# Swaps in a minibinder against an AsnC/Lrp ligand-binding domain

The binder covers a face of β-strands, and an adjoining loop, on the transcription regulator AsnC/Lrp ligand binding domain-containing protein. This surface is largely hydrophobic, with charged side chains around it, and the 79-residue binder lays its first two helices across it. All structures here are computed, so every effect on binding is a prediction rather than a measurement.

Target sequence: MRRVTRNSAVTAFVLITVPANNSGNVVNTLMDEYSEFVTEAAAVYGEADVIAKVELPSIDQLHRLVMDKIQNIPHVRVTRTFIIVPRHHQIR

Starting binder: SRRDRETAAAIRLLITAVQEILAVYVADPGDEQARYFTLAFAYRLAEEVVRVRNDPNAELRALAREGSRVLADQRRKMQ

A model of the two together, with the target as the first chain:
Amino acid sequence: MRRVTRNSAVTAFVLITVPANNSGNVVNTLMDEYSEFVTEAAAVYGEADVIAKVELPSIDQLHRLVMDKIQNIPHVRVTRTFIIVPRHHQIR
Amino acid sequence: SRRDRETAAAIRLLITAVQEILAVYVADPGDEQARYFTLAFAYRLAEEVVRVRNDPNAELRALAREGSRVLADQRRKMQ
């Protein structure tokens, strides 16, 4: 009960390039439609980017989220993804 | 305000991204992806810091000071 064992093997940060005036709509879509996987998303002022933190069970599921869902959000131009594999007992 | 909360969330997420990816780079400086993403997120954090460091909202100013410290640490560790 106290220990939460998630089947999330992958955390990633996605840098999403969007045209001017579209960053808010993209953030809303990420948080409204993909909240199962997107834990945080924010638009950077000055209009060029949205940043998302995502957690998924596998790299395959992460690639499907990015390629099949995020890249199809209206006005998304480019995504770049950095994947972090947990190091759960190495450093405190 | 709502705008201030959104700005604070953006700065916190940028700080998190820089710190977590920088840790990967420090553990493996040959990781070109970690290097690239640390710099990409650090650049965006620096822009937000400059934008809000003199903001009338004290919470945003405090986040800007924290962001500045994160950026200083990032520069030190990546030289």
């Amino acid at each position: 009960m106290r220990r939460v064992t998630r089947n999330s093997a992958v955390t990633a940060f996605v840098l999403i390039t969007v045209p001017a005036n579209n960053s808010g709509n993209v953030v809303n879509t990420l948080m409204d439609e993909y909240s199962e996987f997107v834990t945080e998303a924010a638009a950077v002022y000055g209009e060029a980017d949205v940043i998302a933190k995502v957690e998924l069970p596998s790299i395959d599921q992460l690639h499907r989220l990015v390629m099949d869902k995020i890249q199809n959000i209206p006005h998304v131009r480019v995504t770049r993804t950095f994947i972090i594999v947990p190091r759960h007992h190495q450093i405190r | 305000s709502r705008r201030d909360r959104e700005t604070a969330a953006a700065i916190r997420l940028l700080i998190t991204a820089v710190q977590e990816i920088l840790a990967v780079y420090v553990a493996d400086p040959g990781d070109e992806q970690a290097r690239y993403f640390t710099l990409a997120f650090a650049y965006r954090l620096a822009e937000e810091v400059v934008r809000v460091r003199n903001d009338p909202n004290a919470e945003l100013r405090a986040l800007a000071r924290e962001g500045s410290r994160v950026l200083a640490d990032q520069r030190r560790k990546m030289q």

Each variant is compared with the parent, the best design so far. Swaps are always in the binder, and target residues are identified as such.

## E20A+A62E

What happens when E20, which touches target F13 and forms a salt bridge with target K53, becomes alanine, while A62, without steady contact in helix 3, becomes glutamate?

The pair is predicted to be severely damaging, and no reliable pose emerges. Losing the salt bridge is a plausible cause, though A62E may contribute.

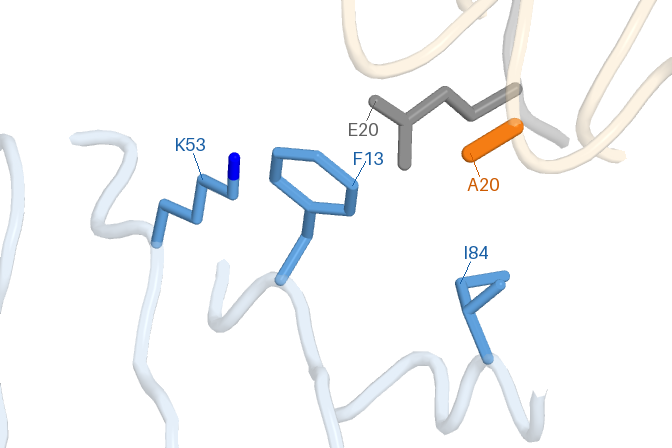
E20A near target F13, K53 and I84, with the old side chain gray, the new one orange and target residues blue. Here and below, any dashes link polar atoms that lie close in one sampled model; only those that persist from model to model count as bonds in the text.

## E20F+Q33N

Can phenylalanine replace E20 beside target F13 and K53, while Q33, resting on target F82, shortens to asparagine?

This variant is predicted to be very damaging, with its placement uncertain. An aromatic ring could pack against target F13 but cannot replace the salt bridge.

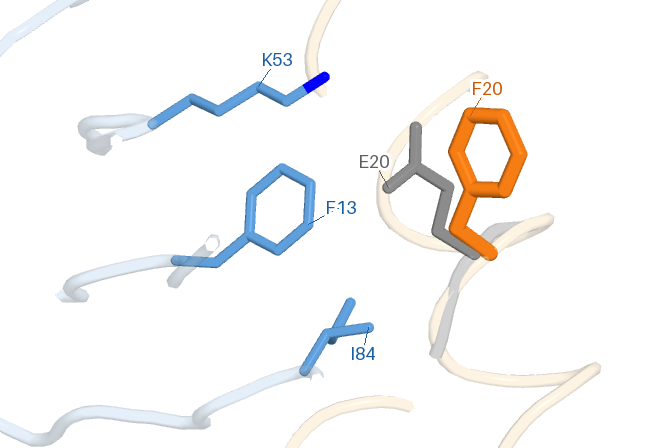
E20F near target F13, K53 and I84, overlaid on the parent's pose.

## A10Q+E48D

A10 grazes target A42 and A43, while E48 touches target V44 and hydrogen-bonds to the backbone of target Y45. What if the first grows and the second shortens?

The change is predicted to be highly damaging, leaving no dependable model of the complex. Glutamine may crowd the strand, or aspartate may fall short of the backbone.

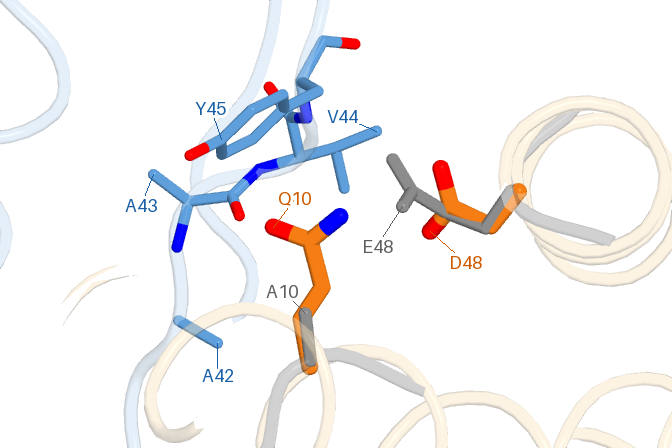
A10Q and E48D near target A42, A43, V44 and Y45, superimposed on the parent's pose.

## I21V+F37V

How does valine fare in place of both I21, which lies against target F13 and F82, and F37, which covers target R80, T81 and F82?

Together they are predicted to be severely damaging, and the binder finds no clear position. Two smaller side chains probably leave a gap around target F82.

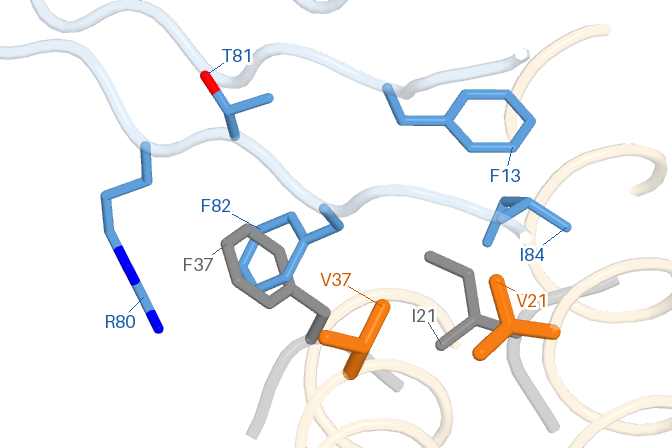
I21V and F37V near target F13, R80, T81, F82 and I84.

## R3Y+R51A

R3 and R51 both lean on target Y45, and R3 also hydrogen-bonds to it. What do tyrosine and alanine do here?

They are predicted to be very damaging, with the binding arrangement unresolved. Alanine gives up the long side chain that reaches the ring, and tyrosine may not reproduce arginine's hydrogen bond.

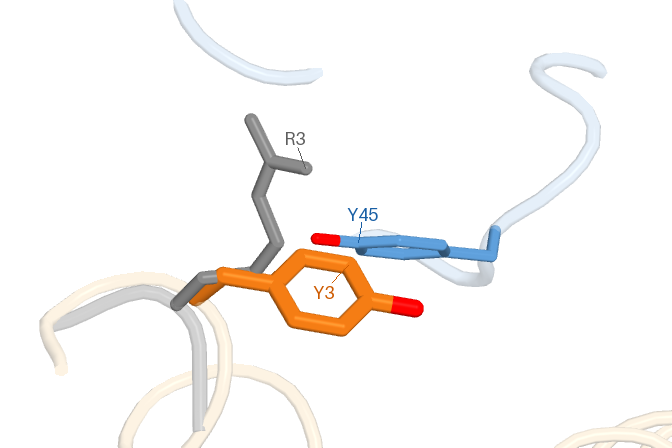
R3Y beside target Y45, overlaid on the parent's pose.

## E20K+R44M

What follows from reversing the charge of E20, the partner of target K53, and neutralizing R44, which touches target L15 and pairs with target D49?

This combination is predicted to be highly damaging and yields no trustworthy pose. Neither salt bridge remains possible, and the new lysine could repel target K53.

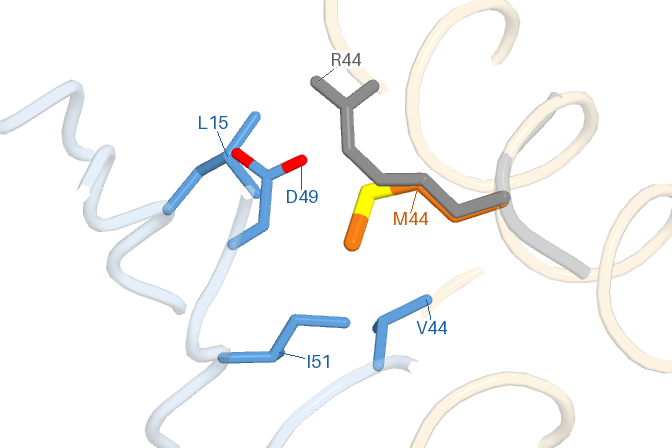
R44M near target L15, V44, D49 and I51, placed on the parent's pose.

## Q33F+A34M

Q33 and A34 both sit against target F82. How does the design respond to larger, hydrophobic side chains at both?

The enlargement is predicted to be severely damaging, and the docking becomes uncertain. Although these side chains suit an aromatic partner chemically, there may be too little room.

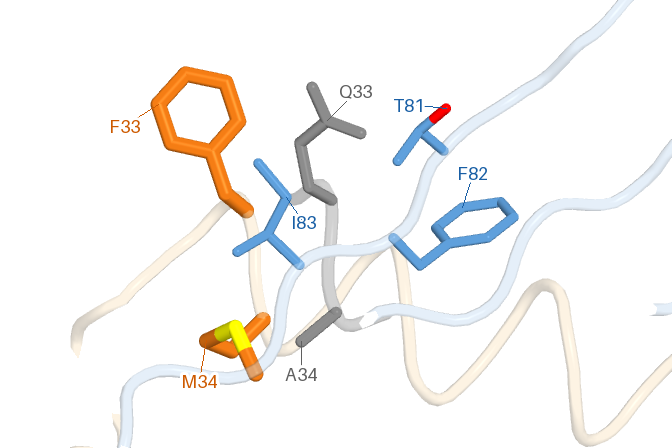
A34M and Q33F near target T81, F82 and I83.

## L13F+I21M

What if L13, against target E40, A41 and I51, becomes aromatic, and I21, against target F13 and F82, becomes methionine?

The pair is predicted to be very damaging, without a convincing pose. Both positions stay hydrophobic, which suggests that shape matters at one or both.

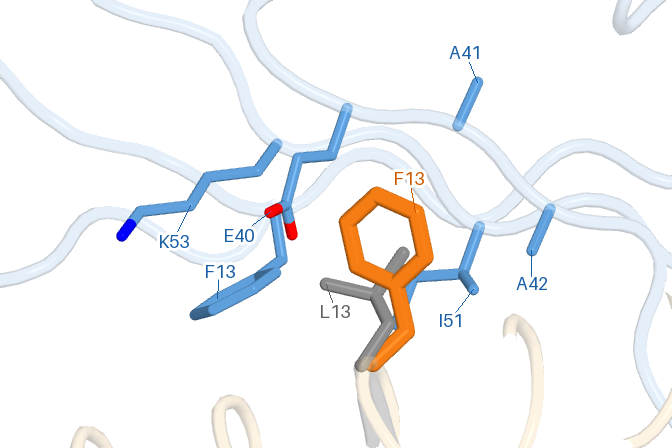
Binder L13F near target F13, E40, A41, A42, I51 and K53.

## Y36I+F41Y

Y36 touches and hydrogen-bonds to target R80, and F41 nestles against target F13, L15 and I51. What comes of removing one hydroxyl-bearing ring and creating another?

These swaps are predicted to be highly damaging, and the complex cannot be modelled reliably. Isoleucine cannot make the side-chain hydrogen bond, and tyrosine may bury its hydroxyl among nonpolar groups.

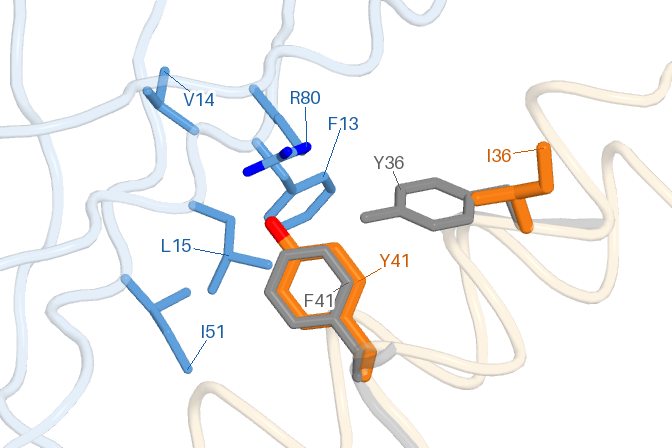
F41Y and Y36I near target F13, V14, L15, I51 and R80, overlaid on the parent's pose.

## I11V+Q33S

How does the design fare when I11, which has no steady target contact, shrinks to valine, and Q33, on target F82, shrinks to serine?

This variant is predicted to be advantageous and becomes the parent. V11 still makes no steady contact, while S33 keeps touching target F82. Elsewhere, V24 gains contact with target I84, and F37 with target L15. Smaller side chains may let the helices settle closer, but neither swap can be credited alone.

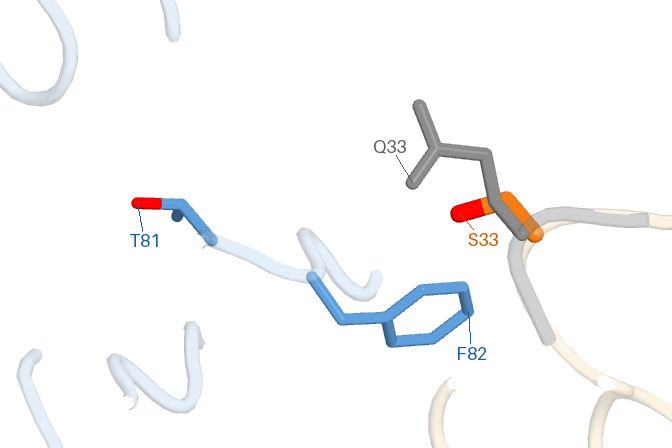
Q33S beside target T81 and F82.

## L13M+R51M

Can methionine stand in for both L13, against target E40, A41 and I51, and R51, against target Y45?

The double swap is predicted to be severely damaging, with no well-defined placement. Methionine lacks leucine's branched shape and arginine's flat, charged tip, and either difference could matter.

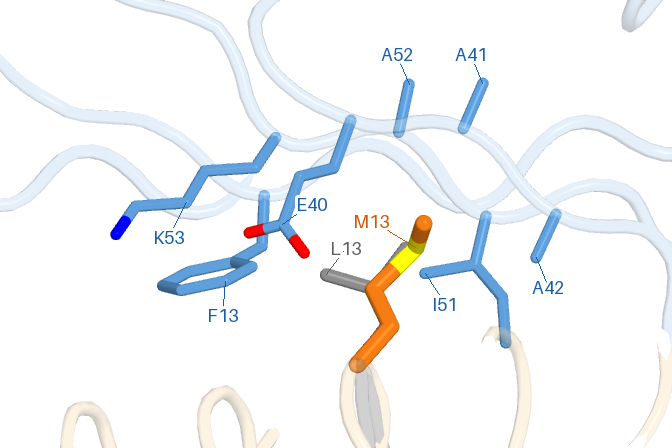
Binder L13M near target F13, E40, A41, A42, I51, A52 and K53, superimposed on the parent's pose.

## D31N+E47R

Neither binder D31, in a loop, nor binder E47, in helix 2, steadily touches the target. What if the first becomes neutral and the second positive?

The change is predicted to be advantageous, and both swaps join I11V+Q33S in the parent. Binder R47 forms a salt bridge with target E47, and N31 brushes target F82, while F37 loses contact with target L15. Opposite charges at the rim are a likely explanation, though D31N may also help.

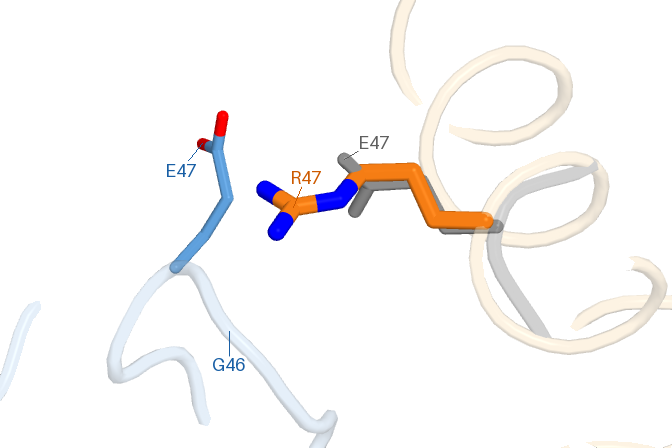
Binder E47R beside target G46 and E47.

## E20L+R44Q

E20 touches target F13 and pairs with target K53. R44 touches target L15 and V44 and pairs with target D49, close to the like-charged target R80. What happens with neutral side chains at both?

The result is predicted to be very damaging. L20 packs against target F13 and I84, but Q44 only skims target residues V44 through A48 and I51. F37 regains target L15, while Y36 loses its hydrogen bond to target R80 and E48 loses contact with target V44. The added packing apparently cannot make up for the missing salt bridges.

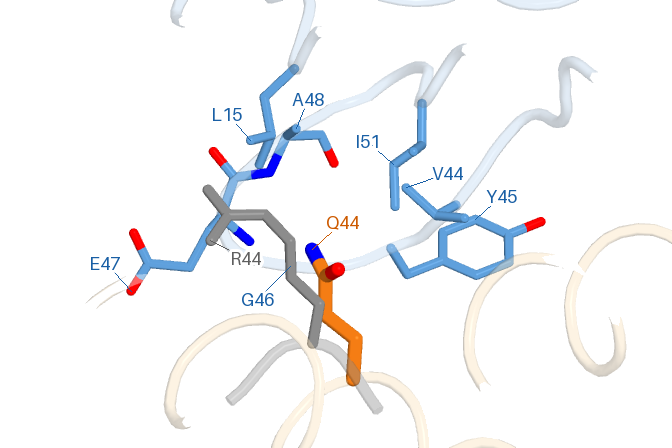
R44Q near target L15, V44, Y45, G46, E47, A48 and I51.

## L13I+R51I

What does isoleucine do in place of L13, on target E40, A41 and I51, and binder R51, on target Y45?

The pair is predicted to be highly damaging, leaving the binder's position in doubt. Isoleucine branches nearer the backbone than leucine and reaches less far than arginine, so either site may fit poorly.

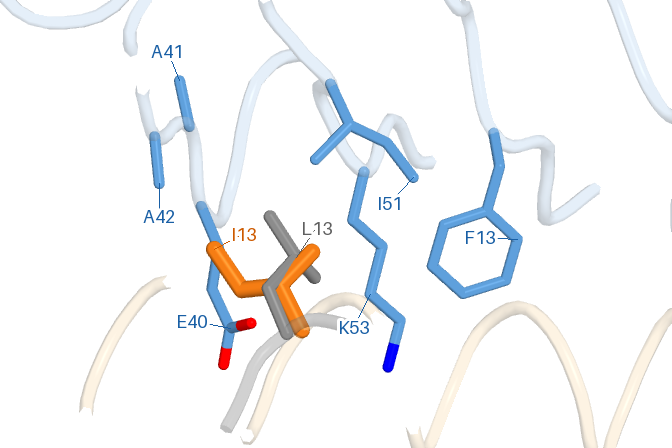
Binder L13I near target F13, E40, A41, A42, I51 and K53.

## L14I+Y43F

L14 touches target V44 and I51, while Y43 grazes target E47. What is the effect of shifting a branch in one and removing a hydroxyl from the other?

Though chemically modest, this is predicted to be severely damaging, and no credible pose results. The parent's contacts do not explain so large an effect.

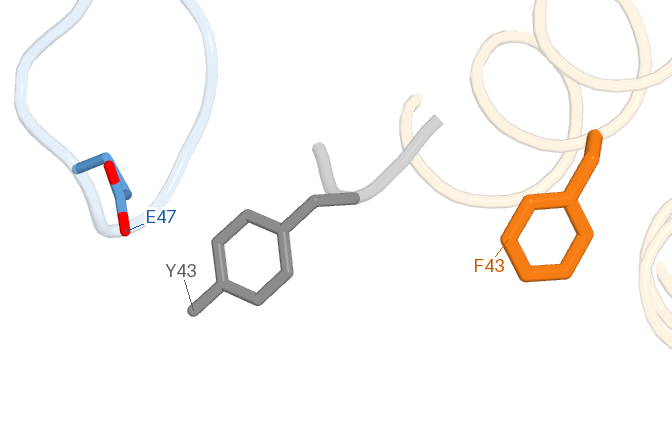
Y43F beside target E47, placed on the parent's pose.

## L13F+R44S

What if L13, on target E40, A41 and I51, grows to phenylalanine, while R44, which touches target L15 and V44 and pairs with target D49, shrinks to serine?

This variant is predicted to be damaging, though less so than the earlier setbacks. Binder F13 keeps leucine's partners and adds target F13, A52 and K53, while S44 hydrogen-bonds to the backbone of target Y45. F37, A40 and Y43 gain contact with target L15, E47 and G46, respectively. However, T16 leaves target F13, and E48 loses its hold on target V44 and Y45. These losses, with the missing salt bridge, probably outweigh the gains.

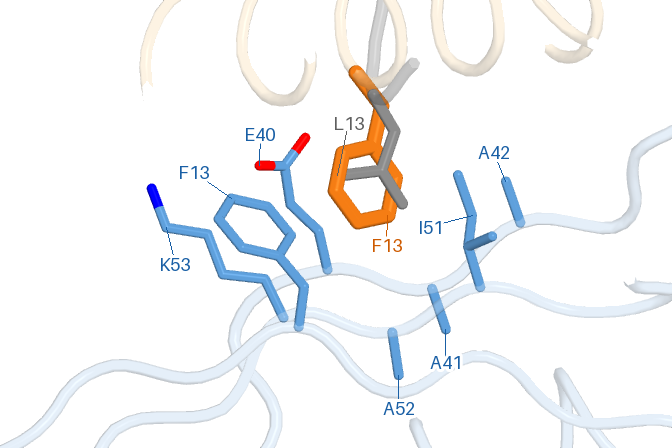
Binder L13F near target F13, E40, A41, A42, I51, A52 and K53.

## What this target wants

The best design carries I11V+D31N+Q33S+E47R. It is predicted to be strongly advantageous over the start, with a confidently modelled interface.

Final binder: SRRDRETAAAVRLLITAVQEILAVYVADPGNESARYFTLAFAYRLAREVVRVRNDPNAELRALAREGSRVLADQRRKMQ

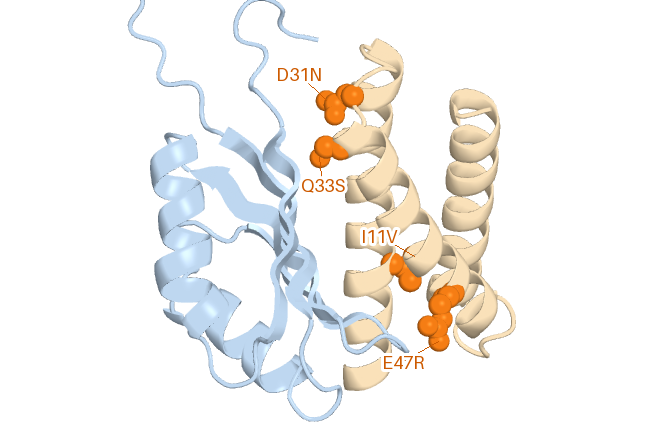
The final complex, with the target pale blue, the binder pale orange and side chains that differ from the start as orange spheres.

The predictions favor a closely fitted hydrophobic center. Binder L13, L14 and F41 surround target I51, while T16, A17, I21 and F41 cover target F13. I21, V24 and F37 meet target F82, alongside the small S33 and A34.

Around that center, they favor complementary charges: binder E20 for target K53, R44 for target D49, and R47 for target E47. They also favor keeping Y36 to hydrogen-bond with target R80, E48 to reach the backbone of target Y45, and R51 to lie against its ring.

The predictions argue against trading salt bridges for packing, adding bulk at binder positions 33 and 34 together, and reshaping the central hydrophobic side chains, even conservatively. Because every swap comes with a partner, these preferences for individual positions remain inferences.